# Reading a nanobody interface on general odorant-binding protein 1

The target is general odorant-binding protein 1 from Ditrysia.

Target sequence: MWFTSQRDISGTSERRAAPAAGYMSARRAGPAVRSSMTPTTLVLALGLAAALADVNVMKDVTLGFGQALDKCRQESDLTEEKMEEFFHFWRDDFKFEHRELGCAIQCMSRHFNLLTDSSRMHHDNTEQFIQAFPNGEVLARQMVSLIHGCEKQFDHEEDHCWRILHVAECFKQACVQHGVAPTMEMMMTEFIMEAEAR

Starting nanobody, numbered sequentially along the chain: QVQLVESGGGSAQPGGSLRLSCAVSGSNLFLFVLGWFRQAPGKQRELVARIIRMNGEINYADSVKGRFTISRDNGWNTVYLQSNSLKPEDSAVYYCNVINYDVEERRPAAYWGQGTQVTVSS

Backbone model:
Amino acid sequence: MWFTSQRDISGTSERRAAPAAGYMSARRAGPAVRSSMTPTTLVLALGLAAALADVNVMKDVTLGFGQALDKCRQESDLTEEKMEEFFHFWRDDFKFEHRELGCAIQCMSRHFNLLTDSSRMHHDNTEQFIQAFPNGEVLARQMVSLIHGCEKQFDHEEDHCWRILHVAECFKQACVQHGVAPTMEMMMTEFIMEAEAR
Amino acid sequence: QVQLVESGGGSAQPGGSLRLSCAVSGSNLFLFVLGWFRQAPGKQRELVARIIRMNGEINYADSVKGRFTISRDNGWNTVYLQSNSLKPEDSAVYYCNVINYDVEERRPAAYWGQGTQVTVSS
């Protein structure tokens, strides 16, 4: 095993836990930790583990979906500058203002067979795509439901690229609201750890 | 399946230059990290330079800062190492390293070239 970096590889790097919620394995726990575990403390610990698992699912879905980006950049006339902006998709200041981003998302979605013939989300295929990621089975139904809800808000839009982009913005906000949005730092850390493990 | 083809190694005089290239091919390939490592006889493999695509960050080993420059082509399928002001201590096998996301394994996957020898003589 070639973990040469000291970087903490725990999932805790994505969303910070509550102020006192250090992982048991990450703290020098005294005897009080074992003897004072209350039902409330246990429930909070389980909730944090579930939230971290959901964020990790979205991280992995984002990275997996992104594998089509170079192919779809060329097909969508997406410039290098706009593609680099797309790396900031999960940041608060990301702007959903370029139609080409929607065209790229359409292309990537088509690459994975995630669209119907009308360029709307294919329910079963999208659910199966998310379920294939570790721990994705629990999250997939909820994510598909959020995407459907977002699609209803933009039913009036005839331009598929603009509609898909606005659906993506709506979906991002829903993910942020539910605490499942990954950070760019989480995704970068994954690749740095892999590079240094060799 | 990812293939890496390295070129540009060989011999140089002290103060000379070499340009290493690594061409990467494969289907459904999006490279997130592109870099160069080196290993001298009896030494551990060490990072020389890398580019982190998502934020544009470039890291150099202290021993090569100001002398070596990493770059890539517009398509992100070829990574280069321009190695200037070469010293005898730069002699090593240089390895191209790239990282993509393996969709089937659902994790980052690193790929390594076979290595190319750089030898800086007296």

No binding experiment stands behind anything below: every structure and every effect is a computed prediction.

## 1. R53L + P108I + A110K

Applied to this binder, R53L + P108I + A110K is predicted to be strongly detrimental to binding the target, judged against the reference, here the starting nanobody. The reference stays.

In the reference, Arg53 in CDR2 forms a salt bridge with the target's Asp70 and packs on its Phe87. In CDR3, Pro108 packs on the target's Glu190, Phe191 and Glu194, while Ala110 touches Glu194 and hydrogen-bonds to it through its backbone. The mutant has no reliable modelled pose, so its new contacts cannot be read. One likely factor is that leucine carries no charge to pair with Asp70; the three substitutions' shares cannot be separated.

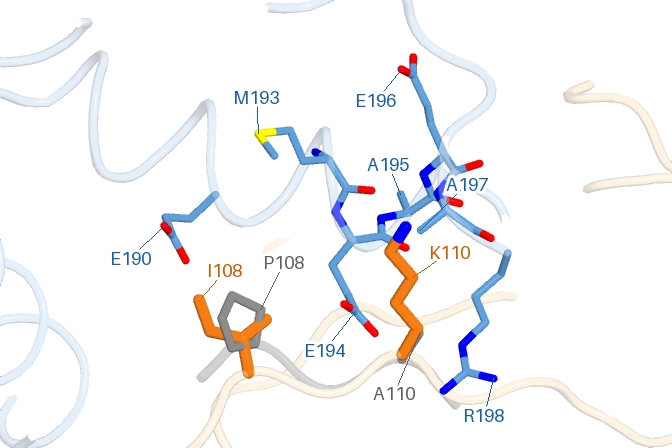
P108I and A110K near target residues Glu190, Phe191 and Glu194, with the old side chain gray, the new one orange and the target's residues blue, the mutant being laid onto the earlier pose. Throughout, dashed lines are the polar contacts of just the one model drawn; the discussion ignores those that don't recur across predictions.

## 2. N28S + L29I + I52A + R106N

Against the target, the N28S + L29I + I52A + R106N form is predicted to perform far worse than the reference, which again stays.

Asn28 and Leu29 in CDR1 make only marginal contacts, both near the target's Gln67. The other two sites do more: Ile52 in CDR2 packs on the target's Met188 and Ile192, and Arg106 in CDR3 packs on Ala132, Phe133 and Pro134, with its side chain hydrogen-bonded to the backbone of Ala132. The model cannot place the mutant with confidence. Alanine's smaller side chain probably fills less of the space beside Met188 and Ile192, though this is only one of four changes.

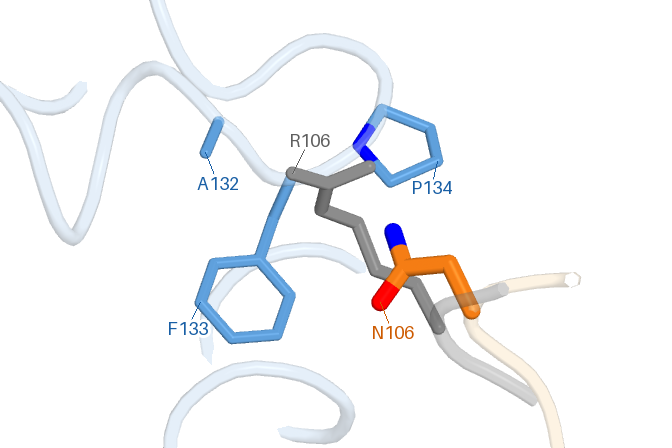
R106N beside target residues Ala132, Phe133 and Pro134, with the mutant laid onto the earlier pose.

## 3. L29S + L31M + I99V

Probably, L29S + L31M + I99V leaves the binder binding the target more tightly, by a plain margin in the prediction. All three substitutions carry forward into the new reference.

The direct contacts hardly change. Ser29 in CDR1 still grazes the target's Gln67 but no longer reaches Asp70, and residue 31 has no steady contact before or after. In CDR3, Val99 keeps the packing of Ile99 on the target's Phe191, Glu194 and Ala195. Elsewhere, Arg50 gains packing on Ile192, while Arg72 loses its salt bridge with Glu80 and Arg106 its hydrogen bond to Ala132. With gains and losses mixed, the contacts do not explain the improvement.

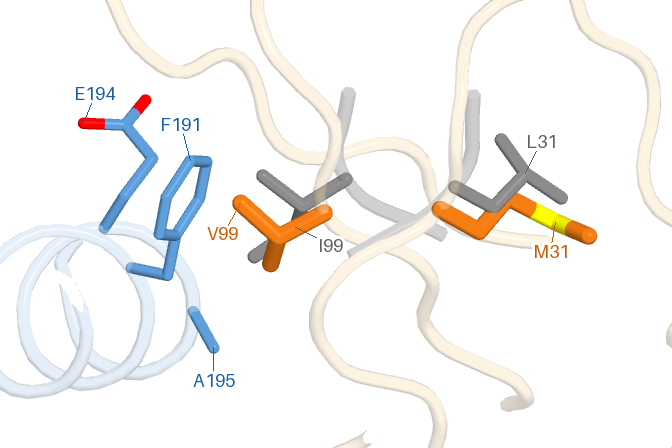
I99V and L31M, with target residues Phe191, Glu194 and Ala195.

## 4. R50I + R53N

With R50I + R53N, this binder is predicted to grip the target much worse, and the reference is kept.

Both sites are in CDR2, and both arginines face acids: Arg50 forms a salt bridge with the target's Glu196 and packs on Ile192, while Arg53 pairs with Asp70 and packs on Phe87. The mutant yields no dependable pose. Isoleucine and asparagine are both uncharged, so the loss of two positive charges opposite acidic residues is a likely contributor.

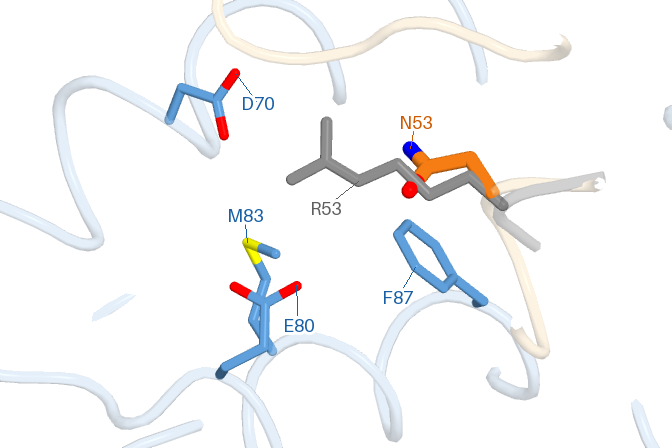
R53N near target residues Asp70, Glu80, Met83 and Phe87, with the mutant laid onto the earlier pose.

## 5. V33M + V99W + P108N

Variant V33M + V99W + P108N is annotated as strongly affinity-lowering, a prediction that leaves the reference unchanged.

All three positions touch the target's Phe191. Val33 in CDR1 packs on it alone; Val99 in CDR3 also meets Glu194 and Ala195, and Pro108 also meets Glu190 and Glu194. No trustworthy arrangement emerges for the mutant. Tryptophan is much larger than valine and may not fit where Val99 sits, but the trial does not isolate it.

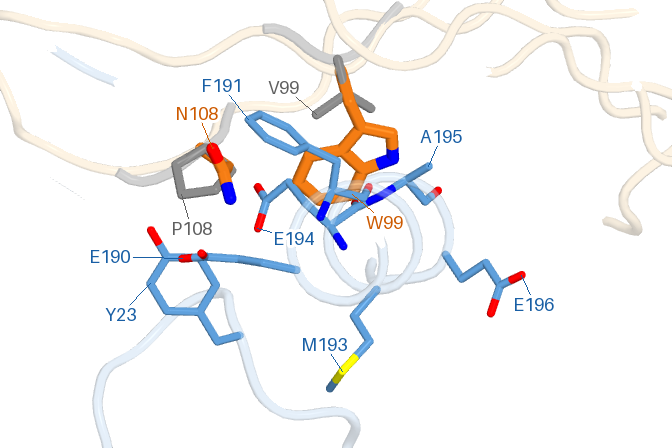
V99W and P108N around target residues Glu190, Phe191, Glu194 and Ala195, with the mutant laid onto the earlier pose.

## 6. F30Y + F32W + M54L + V99Q

Applied to this binder, F30Y + F32W + M54L + V99Q is predicted to be strongly detrimental to binding the target. None of it is carried forward.

In CDR1, Phe30 packs on the target's Asp70, Met83 and Phe87 and hydrogen-bonds to Gln67 through its backbone, while Phe32 packs on Leu63 and Phe191. Met54 in CDR2 packs on Phe87, Met187 and Met188; Val99 in CDR3 packs on Phe191, Glu194 and Ala195. The mutant's pose is too uncertain to interpret. Glutamine is more polar than valine, which probably suits the packing on Phe191 less well, but four changes share the result.

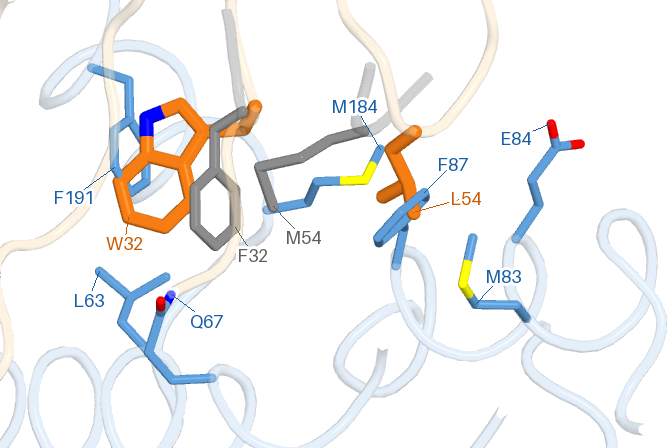
M54L and F32W near target residues Leu63, Phe87, Met184 and Phe191, with the mutant laid onto the earlier pose.

## 7. S29D + R50K + I52V

Against the target, the S29D + R50K + I52V form is predicted to perform far worse than the reference, which remains in place.

Ser29 in CDR1 only grazes the target's Gln67. In CDR2, Arg50 has its salt bridge with Glu196 and its packing on Ile192, and Ile52 packs on Met188 and Ile192. The mutant cannot be positioned confidently. Lysine keeps the positive charge at position 50, so lost charge there cannot be the explanation. Aspartate at position 29, however, puts a negative charge in the neighborhood of the target's Asp70, and repulsion may contribute.

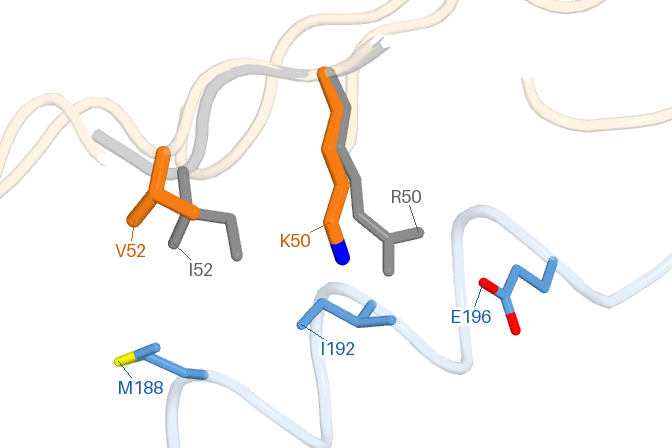
I52V and R50K beside target residues Met188, Ile192 and Glu196, with the mutant laid onto the earlier pose.

## 8. G56R + N97M

Probably, G56R + N97M leaves the binder binding the target more tightly, again by a plain predicted margin. Both substitutions join the reference.

Gly56 in CDR2 has no steady contact, whereas Arg56 forms a salt bridge with the target's Glu84. In CDR3, Asn97 merely brushes Ala195, while Met97 packs on it. Arg53 also gains a salt bridge with Glu84. There are costs: Phe30 loses its backbone hydrogen bond to Gln67, and Phe32 exchanges Leu63 for Phe87. The new positive charge opposite Glu84 plausibly helps, although the two substitutions were not tested apart.

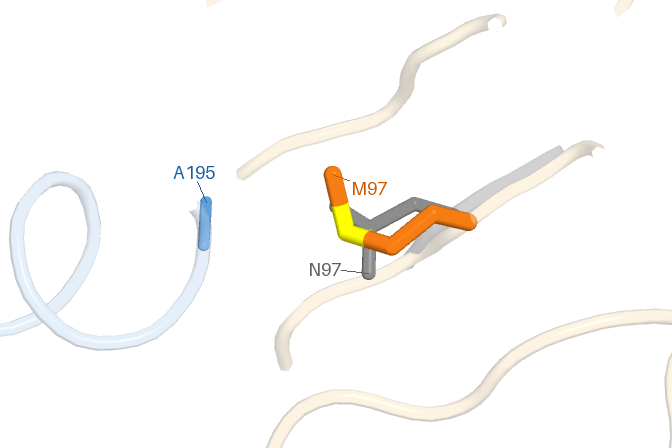
N97M beside target residue Ala195.

## 9. N100I + P108F + A109N

With N100I + P108F + A109N, this binder is predicted to grip the target much worse, so the reference does not move.

All three sites are in CDR3. Asn100 lightly touches the target's Phe191 and Ala109 lightly touches Glu194; Pro108 is the main contact, packing on Glu190, Phe191 and Glu194. No firm pose is available for the mutant. Phenylalanine is bulkier than proline and may crowd this surface, but the contacts cannot confirm that.

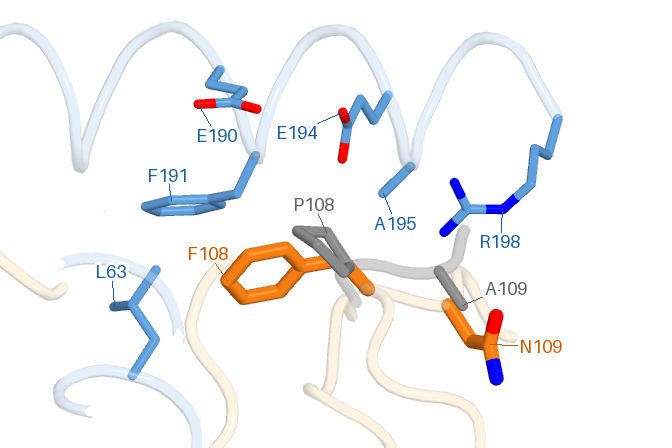
P108F and A109N near target residues Glu190, Phe191 and Glu194.

## 10. N28S + S29R + F32E + N100Q

Variant N28S + S29R + F32E + N100Q is annotated as affinity-enhancing, a plain gain in the prediction. All four substitutions enter the reference.

In CDR1, Ser28 grazes the target's Gln67 as Asn28 did, while Arg29 now packs on Asp70. Glu32 keeps only a light touch on Phe191, giving up Phe32's packing on Phe87 and Phe191. Gln100 in CDR3 touches Phe191 as lightly as Asn100 did. The whole pose shifts: Phe30 gains Leu63 and Gly66 but loses Asp70 and Met83, and Met31 now packs on Met184. Arginine's positive charge near Asp70 is a plausible help, not an isolated cause.

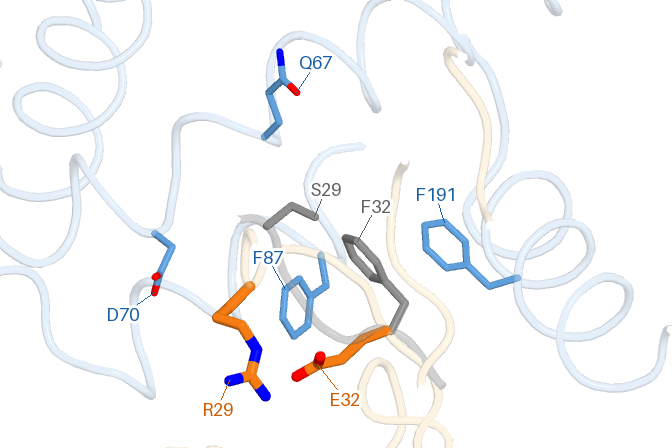
S29R and F32E near target residues Gln67, Asp70, Phe87 and Phe191.

## 11. S28T + F30P + E57T + R106I

Applied to this binder, S28T + F30P + E57T + R106I is predicted to be strongly detrimental to binding the target. The reference stands.

Phe30 in CDR1 packs on the target's Leu63, Gly66, Leu69, Phe86 and Phe87; Pro30 has no steady contact. Ser28's faint touch on Gln67 also goes, and residue 57 in CDR2 is without steady contact in both forms. In CDR3, Arg106 loses its hydrogen bond to the backbone of Ala132, and Ile106 packs on the target's Arg73 and Met83 in a different overall pose. Losing the large aromatic side chain at position 30 probably matters, alongside the other changes.

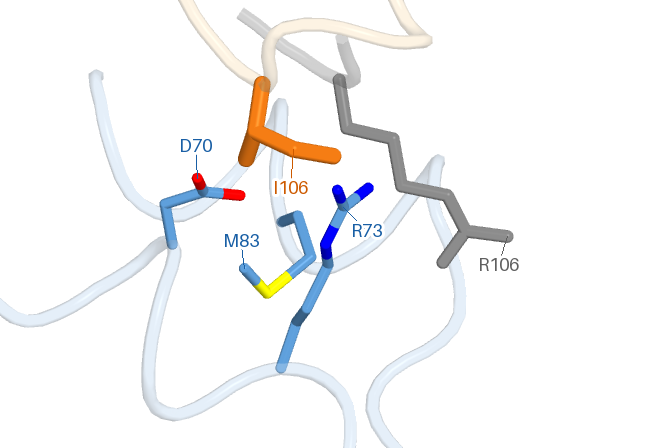
R106I near target residues Asp70, Arg73 and Met83, with the old binder laid onto the new pose.

## 12. S28L + P108Y + A110Y

Against the target, the S28L + P108Y + A110Y form is predicted to perform far worse than the reference, which is retained.

Ser28 in CDR1 and Ala110 in CDR3 make only slight contacts, with the target's Gln67 and Glu194 respectively. Pro108 packs on Glu190 and Phe191. The mutant's placement is unresolved. Tyrosine is far larger than either proline or alanine, so crowding in CDR3 is a reasonable but unproven inference.

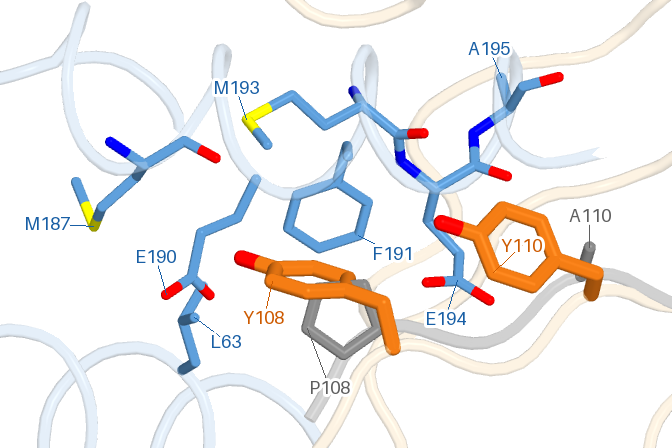
P108Y and A110Y around target residues Glu190, Phe191 and Glu194, with the mutant laid onto the earlier pose.

## 13. E32S + R53D + R106A

Probably, E32S + R53D + R106A leaves the binder binding the target much less tightly, according to the prediction. The reference is unchanged.

Glu32 in CDR1 just touches the target's Phe191. Arg53 in CDR2 now has salt bridges with both Glu80 and Glu84 and packs on Phe87, while Arg106 in CDR3 packs on Ala132 and hydrogen-bonds to its backbone. The model offers no confident pose for the mutant. R53D reverses the charge facing two acids, so repulsion probably contributes.

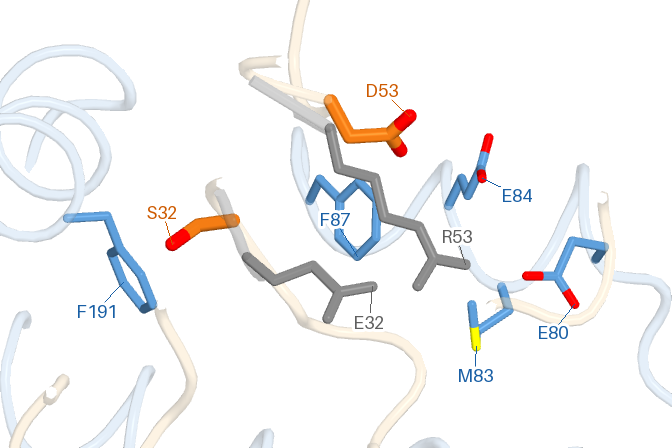
R53D and E32S near target residues Glu80, Glu84, Phe87 and Phe191, with the mutant laid onto the earlier pose.

## 14. V99W + Y101T

With V99W + Y101T, this binder is predicted to grip the target much worse, and neither substitution is kept.

Both are in CDR3. Val99 packs on the target's Phe191, Glu194 and Ala195; Tyr101 packs on Leu63, Gly64 and Gln67. The mutant's pose is not reliable enough to show what replaces them. Threonine is smaller than tyrosine and lacks its aromatic ring, so it probably covers less of the Leu63 region.

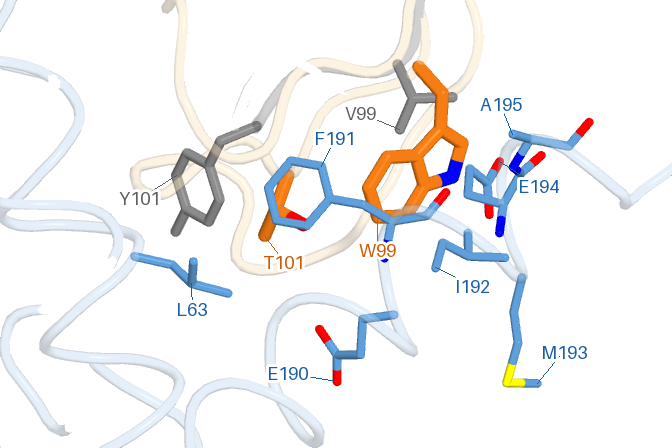
V99W and Y101T near target residues Leu63, Phe191, Glu194 and Ala195, with the mutant laid onto the earlier pose.

## 15. I58W + N59Y + Y101Q + R107N

Variant I58W + N59Y + Y101Q + R107N is annotated as strongly affinity-lowering, again a prediction, and the reference is kept.

Ile58 and Asn59 in CDR2 have no steady target contact. In CDR3, Tyr101 packs on the target's Leu63, Gly64 and Gln67, and Arg107 forms a salt bridge with Glu194. The mutant has no settled pose. Asparagine is uncharged and cannot maintain that salt bridge, a likely part of the loss.

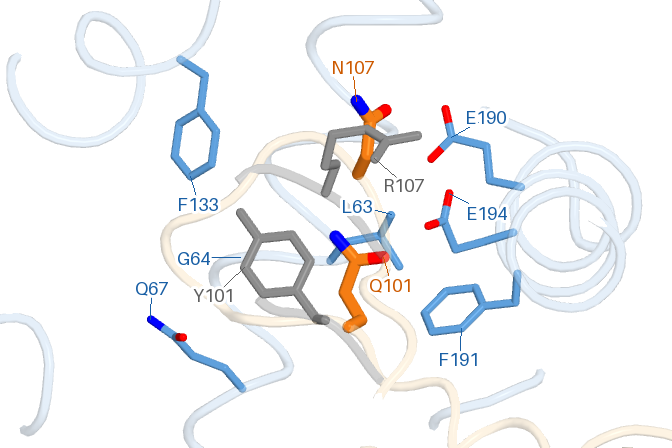
Y101Q and R107N near target residues Leu63, Gly64, Gln67 and Glu194, with the mutant laid onto the earlier pose.

## The best design

The best design is the mutant from trial 10, predicted to bind far better than the starting nanobody. It differs from the start by N28S, L29R, L31M, F32E, G56R, N97M, I99V and N100Q.

Final sequence: QVQLVESGGGSAQPGGSLRLSCAVSGSSRFMEVLGWFRQAPGKQRELVARIIRMNREINYADSVKGRFTISRDNGWNTVYLQSNSLKPEDSAVYYCMVVQYDVEERRPAAYWGQGTQVTVSS

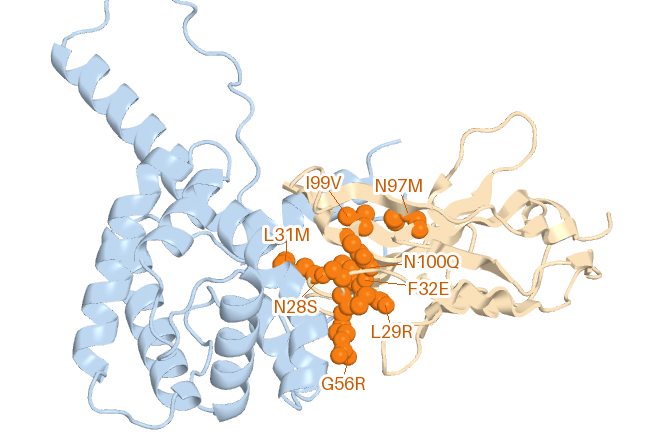
The whole final complex, with the target pale blue, the binder pale orange and the side chains that differ from the start shown as orange spheres.

## What this target wants from a binder

The predictions favor positive charge opposite the target's acids. In the final model, Arg50 pairs with Glu196, Arg53 with Glu80 and Glu84, Arg56 with Glu84, and Arg107 with Glu194, while Arg29 packs on Asp70. Every tested replacement of Arg53 removed its positive charge and came with a large predicted loss. At position 50 charge may not suffice, since the mutant with lysine also failed, though in company.

Between these charges, the predictions favor a large aromatic at position 30, packed against Leu63 and Phe87, and Tyr101 over Leu63, Gly64 and Gln67. Met54 covers Phe87, Met184 and Met188, and Met97 packs on Ala195. Near Phe191, a compact valine at position 99 and proline at position 108 look safest: tryptophan or glutamine at the first, and isoleucine, asparagine, phenylalanine or tyrosine at the second, appeared only in mutants predicted to be far worse. Arg106, which reaches the backbone of Ala132, is also best left alone. Position 32 need not be aromatic, since glutamate sits in the best design.

What to avoid, then, is removing or reversing the arginine charges, and placing bulky side chains at positions 99 and 108. Every trial combined substitutions, so these remain leads, not isolated effects.